# Fitting a minibinder to a plant dioxygenase domain

The starting design was a 63-residue minibinder that lay across its target with a helix and several strands. That target was a non-haem dioxygenase N-terminal domain-containing protein from Mesangiospermae.

Target sequence: MSSYDRLSELKAFDETKAGVKGLVDAGITTIPRFFHDSLTDKTINPNPQISIPIIDLQSDQRIQVIDEVKRASETFGFFQVVNHGVPQEVMEGIIEGGRRFNEEGNEVKRMYYTRDTSKKVYFNSNFDLYQAPSANWRDTLTCLMAPETLQPDELPLACR

Starting binder: DLYAFFQKLAREIAELLRESGNRRIQIFDPYPPAEFRFDYDDDDDVDFVGDGEARLVLHYTPF

Predicted structure:
């Protein structure tokens, strides 16, 4: 029976450069132990009395919008936006592009796998893998949107 | 072209974050395949995360 060494297991996982999808593709039957604690706090209980703040980007009450952003950030750390100008087709297209990239073979995904956040486009699993008390069961593709313009050839082919 | 809409949105949200005094925020659905992450900081202090950068963050969970 081998002993559990969390840091060694994190390093082995990170070095696969294949994320949680890579574990699934390899036929994993047991979720690594370093994911387990996040699975107990995985879902915020829906409460009809608590709603996610929704901020209207076309509101003509600029000071009120700024105050709403401040309150949402201090209270929840996140909010939803409406009237943001992104067509639904574009929203669906980018989500599908992310899915297509994650479904690529590891050879393709490895080209983007890094923890170097100075890259405009990078792929990894858990940006805080070595710092967090537990890992989340997910992979993440991150793309710089501002202030620099992202050139199409800087994106993975699946996301173009 | 596809990302041009997101780049415009990212700049608008970055301005709101700057004016509100917040450094960063994540925008997500409770079970999102996608979210925006804004790692923005005021540029004249000693503690900043990027130079007002905004990133699109696309999460994926296999099943």

The binder's helix rested on a hydrophobic surface that included target Val86, Val90, Ile94 and Met145. Its third strand, from Ala54 to Tyr60, paired with the target backbone between Asp139 and Ala146. All structures and outcomes here came from computation, and no affinity was measured.

## The third strand and the helix

The first mutant combined p.Ala54Ser and p.Leu56Thr and was predicted to weaken binding severely. No reliable pose emerged. Both original residues had made backbone hydrogen bonds to the target, and Leu56 had also rested against target Ile94 and Met145, so a shorter, more polar threonine may have left that surface poorly covered. The starting design remained the current lead.

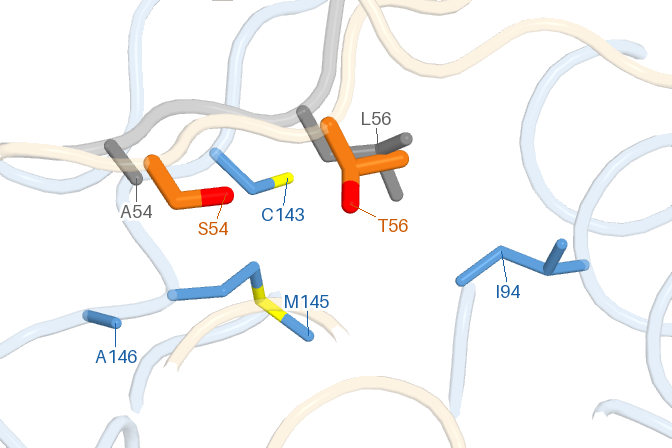
The p.Leu56Thr and p.Ala54Ser edits near target Ile94, Cys143, Met145 and Ala146, with old side chains gray, new ones orange and target residues blue. The close-ups each come from a single predicted structure, whose polar contacts are dashed; the description keeps to bonds found in a majority of the models.

Together, p.Tyr3Ile, p.Phe36Ile and p.Phe48Pro were predicted to improve binding. Ile3 kept target Met145 and Leu155 and traded Ile94 for Leu150. Where Phe36 had only grazed the target, Ile36 hydrogen-bonded to the backbone of target Val81 and nestled against His84, Val86 and Met91. Position 48 had no stable contact either way. The second strand's closer fit plausibly helped, and this mutant became the current lead.

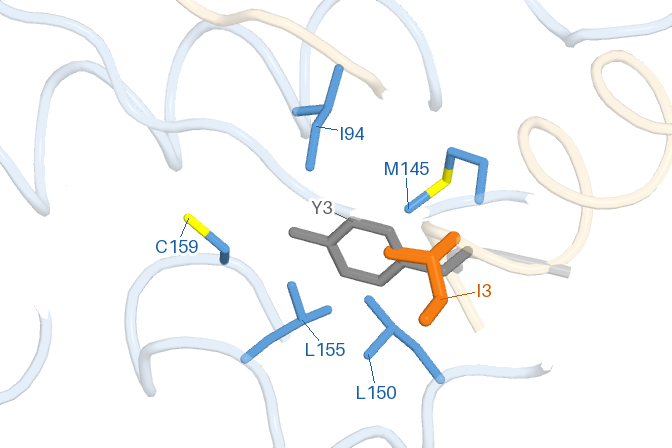
The p.Tyr3Ile edit beside target Ile94, Met145, Leu150 and Leu155.

Next came p.Ile13Asp, p.Arg23Asn and p.Asp45Tyr, which were predicted to impair binding drastically and gave no dependable pose. Only Ile13 had held steady contacts, with target Leu57 and Phe79. A charge among those nonpolar side chains was the likeliest problem, and the edits were dropped.

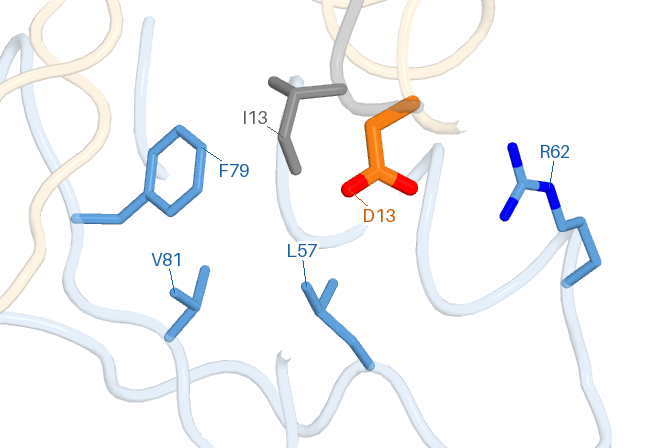
The p.Ile13Asp edit with target Leu57, Arg62, Phe79 and Val81.

A mutant carrying p.Asp1Glu, p.Leu2Phe and p.Tyr40Trp was predicted to diminish binding. Glu1 settled against target Pro152, while Phe2 moved from target Val90 to Ile94 and Leu155. Trp40 lost the tyrosine's contacts with target Ser73 and Gly77, including a backbone hydrogen bond. Either larger ring may have been hard to accommodate, and the current lead stood.

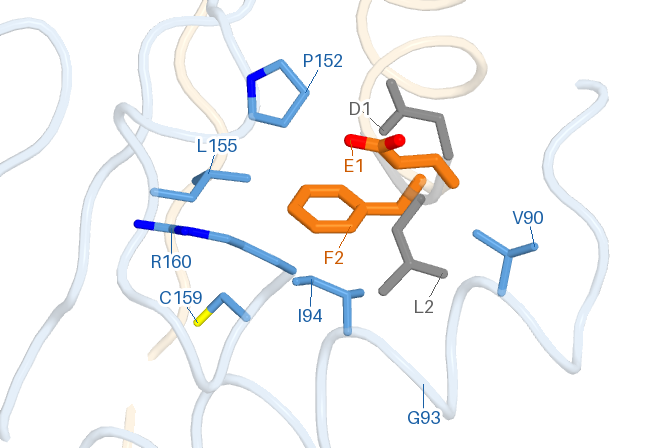
The p.Leu2Phe and p.Asp1Glu edits near target Val90, Ile94, Pro152 and Leu155.

The pair p.Phe6Lys and p.Pro30Glu was predicted to weaken binding and was discarded. Phe6 had sat among target Val86, Val90, Met91, Ile94 and Met145, but lysine reached only Met145. Glu30 found target Val82, apparently too little to offset a charge in that greasy patch.

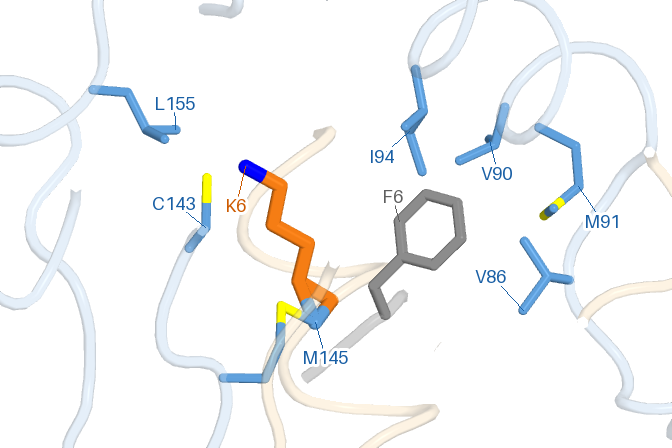
The p.Phe6Lys edit facing target Val86, Val90, Met91, Ile94 and Met145.

With p.Ala10Leu, p.Arg11Lys and p.Glu35Thr, predicted binding stayed about the same. Leu10 touched target Met145 as alanine had, and Lys11 preserved the hydrogen bond to target Thr149 while adding contact with Ala146. Thr35 gave up a hydrogen bond to target Gln80. Gains and losses may have cancelled, and none of the edits was kept.

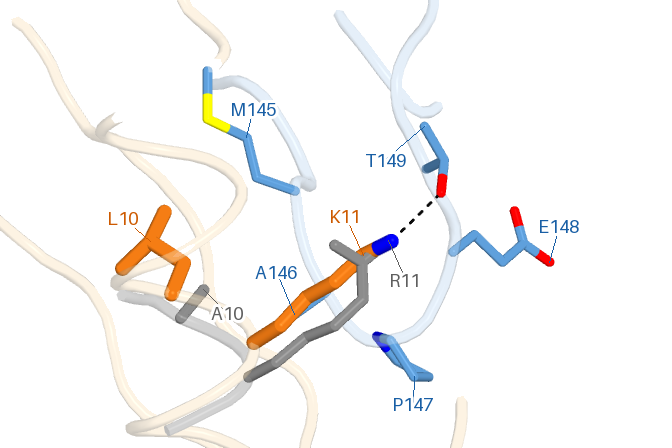
The p.Arg11Lys and p.Ala10Leu edits beside target Met145, Ala146 and Thr149.

The combination of p.Leu16Val, p.Asp39Leu and p.Glu53His was predicted to leave binding essentially unchanged. Val16 kept target Val69 and exchanged Val65 for Ile66, a similar hydrophobic neighbor. Leu39 lost target Phe78, and His53 lay against target Leu144 and Pro147 just as glutamate had. The current lead was retained.

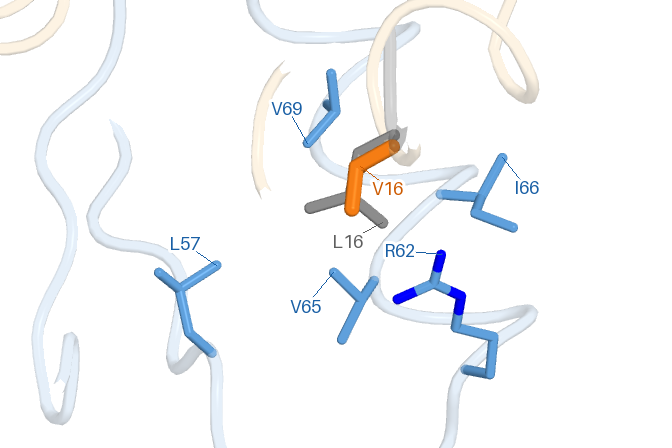
The p.Leu16Val edit near target Val65, Ile66 and Val69.

For p.Ile13Met with p.Arg55Gln, the prediction showed little change in binding. Methionine maintained the nonpolar contacts with target Leu57 and Phe79. Gln55 lost arginine's hydrogen bonds to the backbone of target Thr117 and Lys119, which suggested that these were dispensable here. Neither edit went forward.

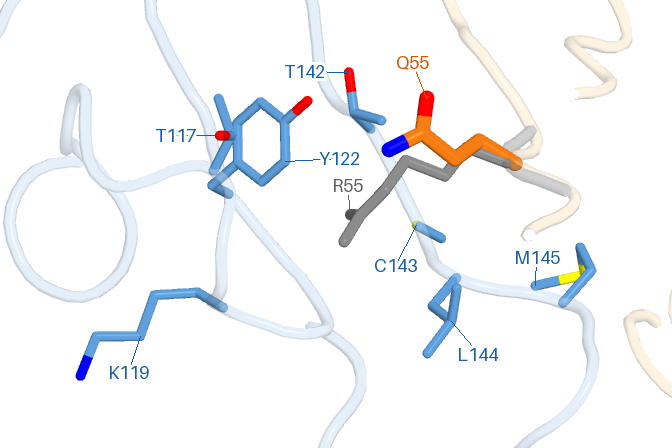
The p.Arg55Gln edit with target Thr117, Lys119, Thr142 and Leu144.

## The second strand and its surroundings

Introducing p.Ala34Met, p.His59Pro and p.Pro62Asp had no clear effect on predicted binding. Met34 gained a backbone hydrogen bond to target Val81 and contacts with His84 and Met91. Pro59 lost a hydrogen bond to target Thr140, and Asp62 left the patch around target Val20, Val24 and Trp137. One region perhaps compensated for the other, and the current lead held.

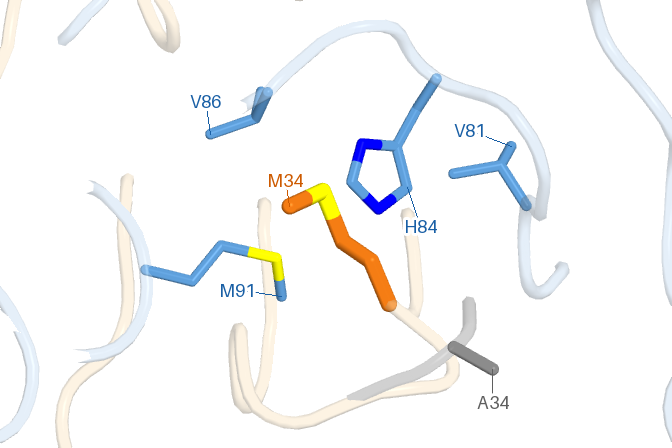
The p.Ala34Met edit near target Val81, His84 and Met91, with the old binder superimposed on the new pose.

The edits p.Asp1Ser, p.Phe38Val and p.Thr61Asp were predicted to boost binding. Position 1 still only brushed target Pro152. Val38, a good strand former, preserved the backbone pairing with target Phe79 and the contact with Val81. Asp61 made a salt bridge to target Arg138, which threonine had scarcely reached. That charge pairing was a plausible contributor, and all three edits were adopted.

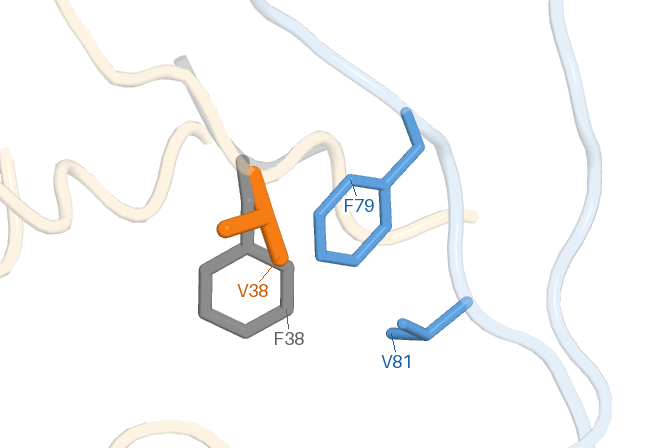
The p.Phe38Val edit against target Phe79 and Val81.

Back on the helix, p.Phe6Met and p.Leu17Val left predicted binding roughly level and were set aside. Unlike the earlier lysine, Met6 retained target Val86, Met91 and Ile94, suggesting that this site needed hydrophobic bulk more than a ring. The shorter Val17 lost target Phe79.

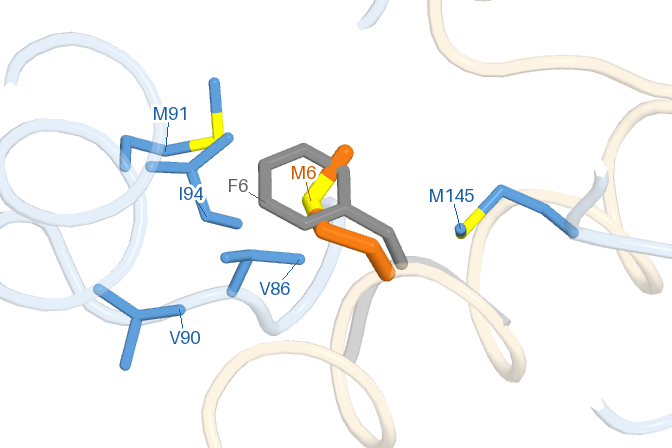
The p.Phe6Met edit among target Val86, Met91, Ile94 and Met145.

A mutant with p.Ala14Arg, p.Glu35Arg and p.Asp47Ala was predicted to strengthen binding. Arg14 reached target Ala146 and Pro147, where alanine had no lasting contact. Glu35 had been only loosely engaged in the current lead, whereas Arg35 hydrogen-bonded to target Gln80 and lay along Ile54 and Val82. Ala47 met target Phe127, and binder Asp45 gained a salt bridge to target Arg138. The benefit may have been shared among these sites, and the mutant became the current lead.

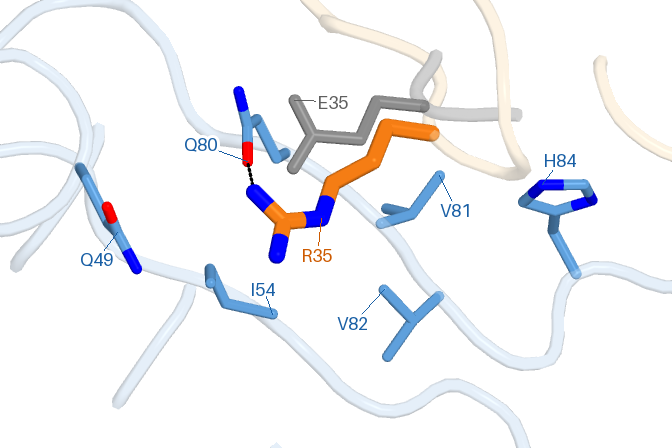
The p.Glu35Arg edit beside target Ile54, Gln80 and Val82.

Adding p.Glu19Ala, p.Tyr40Thr and p.Asp43Lys was predicted to improve binding, and the set was carried forward. Ala19 surrendered a salt bridge to target Arg62, and position 43 remained free of steady contacts. Thr40 kept the backbone pairing with target Gly77 and replaced the tyrosine's packing with hydrogen bonds to target Ser73 and the Gly77 backbone. A small hydroxyl-bearing residue seemed to suit a spot where tryptophan had lost touch.

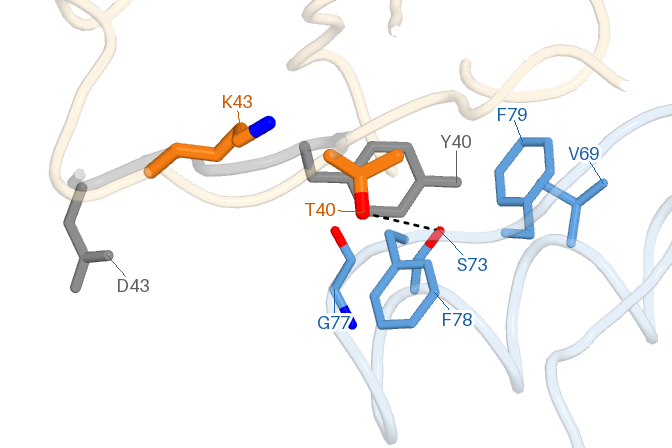
The p.Tyr40Thr and p.Asp43Lys edits with target Ser73, Gly77 and Phe79.

## Along the helix and the strand edges

Paired with p.Asp44Ser, p.Ile13Asp was predicted to diminish binding sharply. Asp13 abandoned target Leu57 and Phe79 for a salt bridge with Arg62, and contacts shifted at the start of the binder's helix. Position 44 was marginal before and after. Both Asp13 mutants had now fared very poorly while the Met13 mutant had held level, pointing to a need for a nonpolar side chain. The current lead stayed.

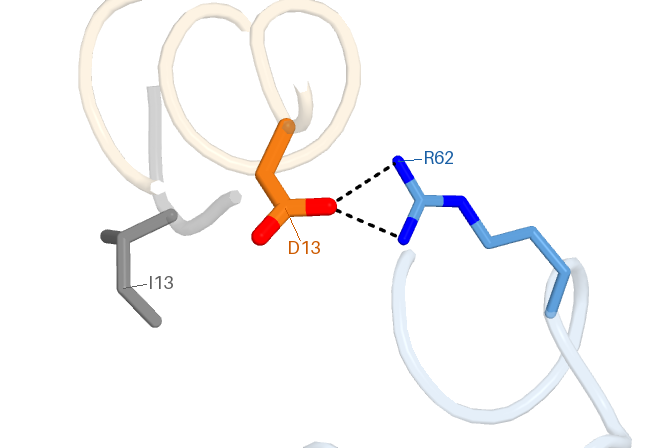
The p.Ile13Asp edit and target Arg62, with the old binder overlaid on the new pose.

The trio p.Ile36Val, p.Arg37Lys and p.Tyr60Leu was predicted to impair binding. Val36 no longer reached target Val86 or Met91, while Lys37 kept target Phe78 and added Gln80. Leu60 found new neighbors, including target Phe101 and Phe123, but lacked the tyrosine's hydrogen bond to target Glu103. Binder Asp61 also lost its salt bridge. The new packing apparently could not repay these losses, so the edits were not kept.

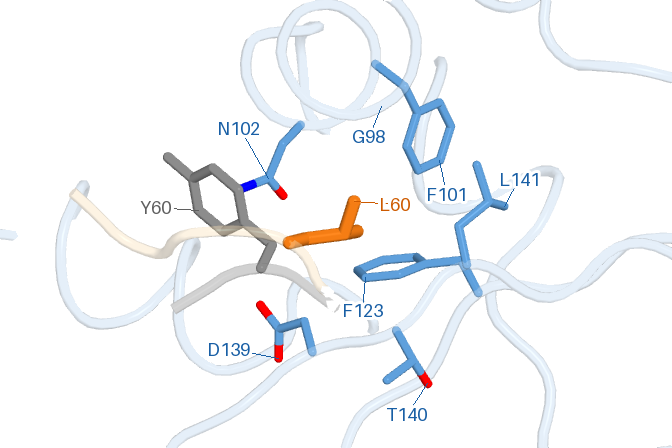
The p.Tyr60Leu edit among target Phe101, Asn102, Phe123 and Leu141.

The edits p.Leu16Ile and p.Ala34Asp were predicted to strengthen binding and were adopted. Ile16 kept target Val69 and exchanged Val65 for Arg62 and Ile66. Asp34 made the same backbone hydrogen bond to target His84 as alanine, while nearby binder Pro32 and Pro33 gained contacts with target Met91, Glu92 and Gln88. That loop may have seated better, though the contacts did not reveal which edit mattered.

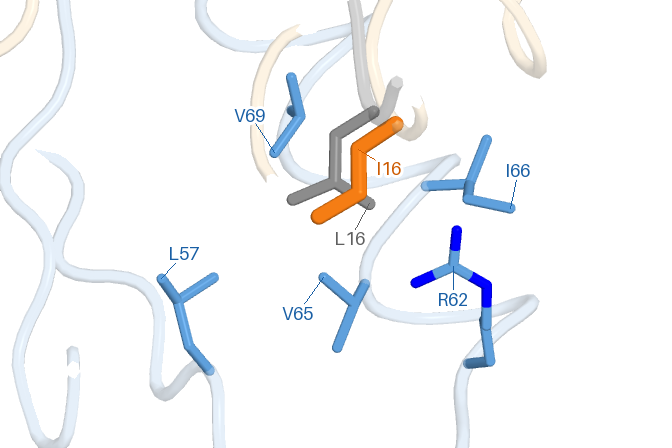
The p.Leu16Ile edit near target Arg62, Val65, Ile66 and Val69.

## What the target asked of a binder

This last mutant was the best overall, with a confidently modelled interface and predicted binding far stronger than the starting design's.

Final binder: SLIAFFQKLAREIREILRASGNRRIQIFDPYPPDRIRVDTDDKDDVAPVGDGEARLVLHYDPF

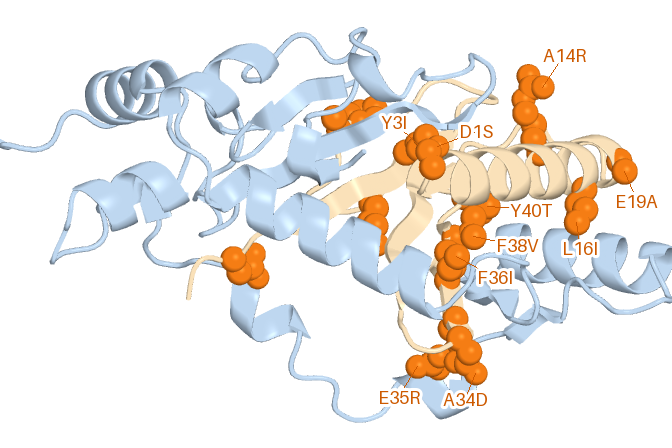
The final complex, with the target pale blue, the binder pale orange and side chains that differ from the start as orange spheres.

Because edits always came in groups, the preferences at individual positions remained inferences. The predictions favored a hydrophobic helix face, with isoleucine at binder positions 3 and 16, phenylalanine or methionine at 6, and isoleucine or methionine at 13.

They also favored backbone pairing with two target strands. Binder Ile36 and Val38 followed target Val81 and Phe79, while binder Leu56 and Leu58 followed target Cys143 and Leu141 and covered Ile94. Around this core, the preferred designs placed polar groups by specific partners: binder Arg35 at target Gln80, Thr40 at Ser73, Tyr60 at Glu103, and Asp45 and Asp61 at Arg138.

The predictions argued against charges at binder positions 6 and 13, a small polar residue at 56, and, more tentatively, tryptophan at 40 or shorter side chains in place of Ile36 and Tyr60. Above all, they favored keeping the hydrophobic contacts intact, even when an alternative offered a salt bridge.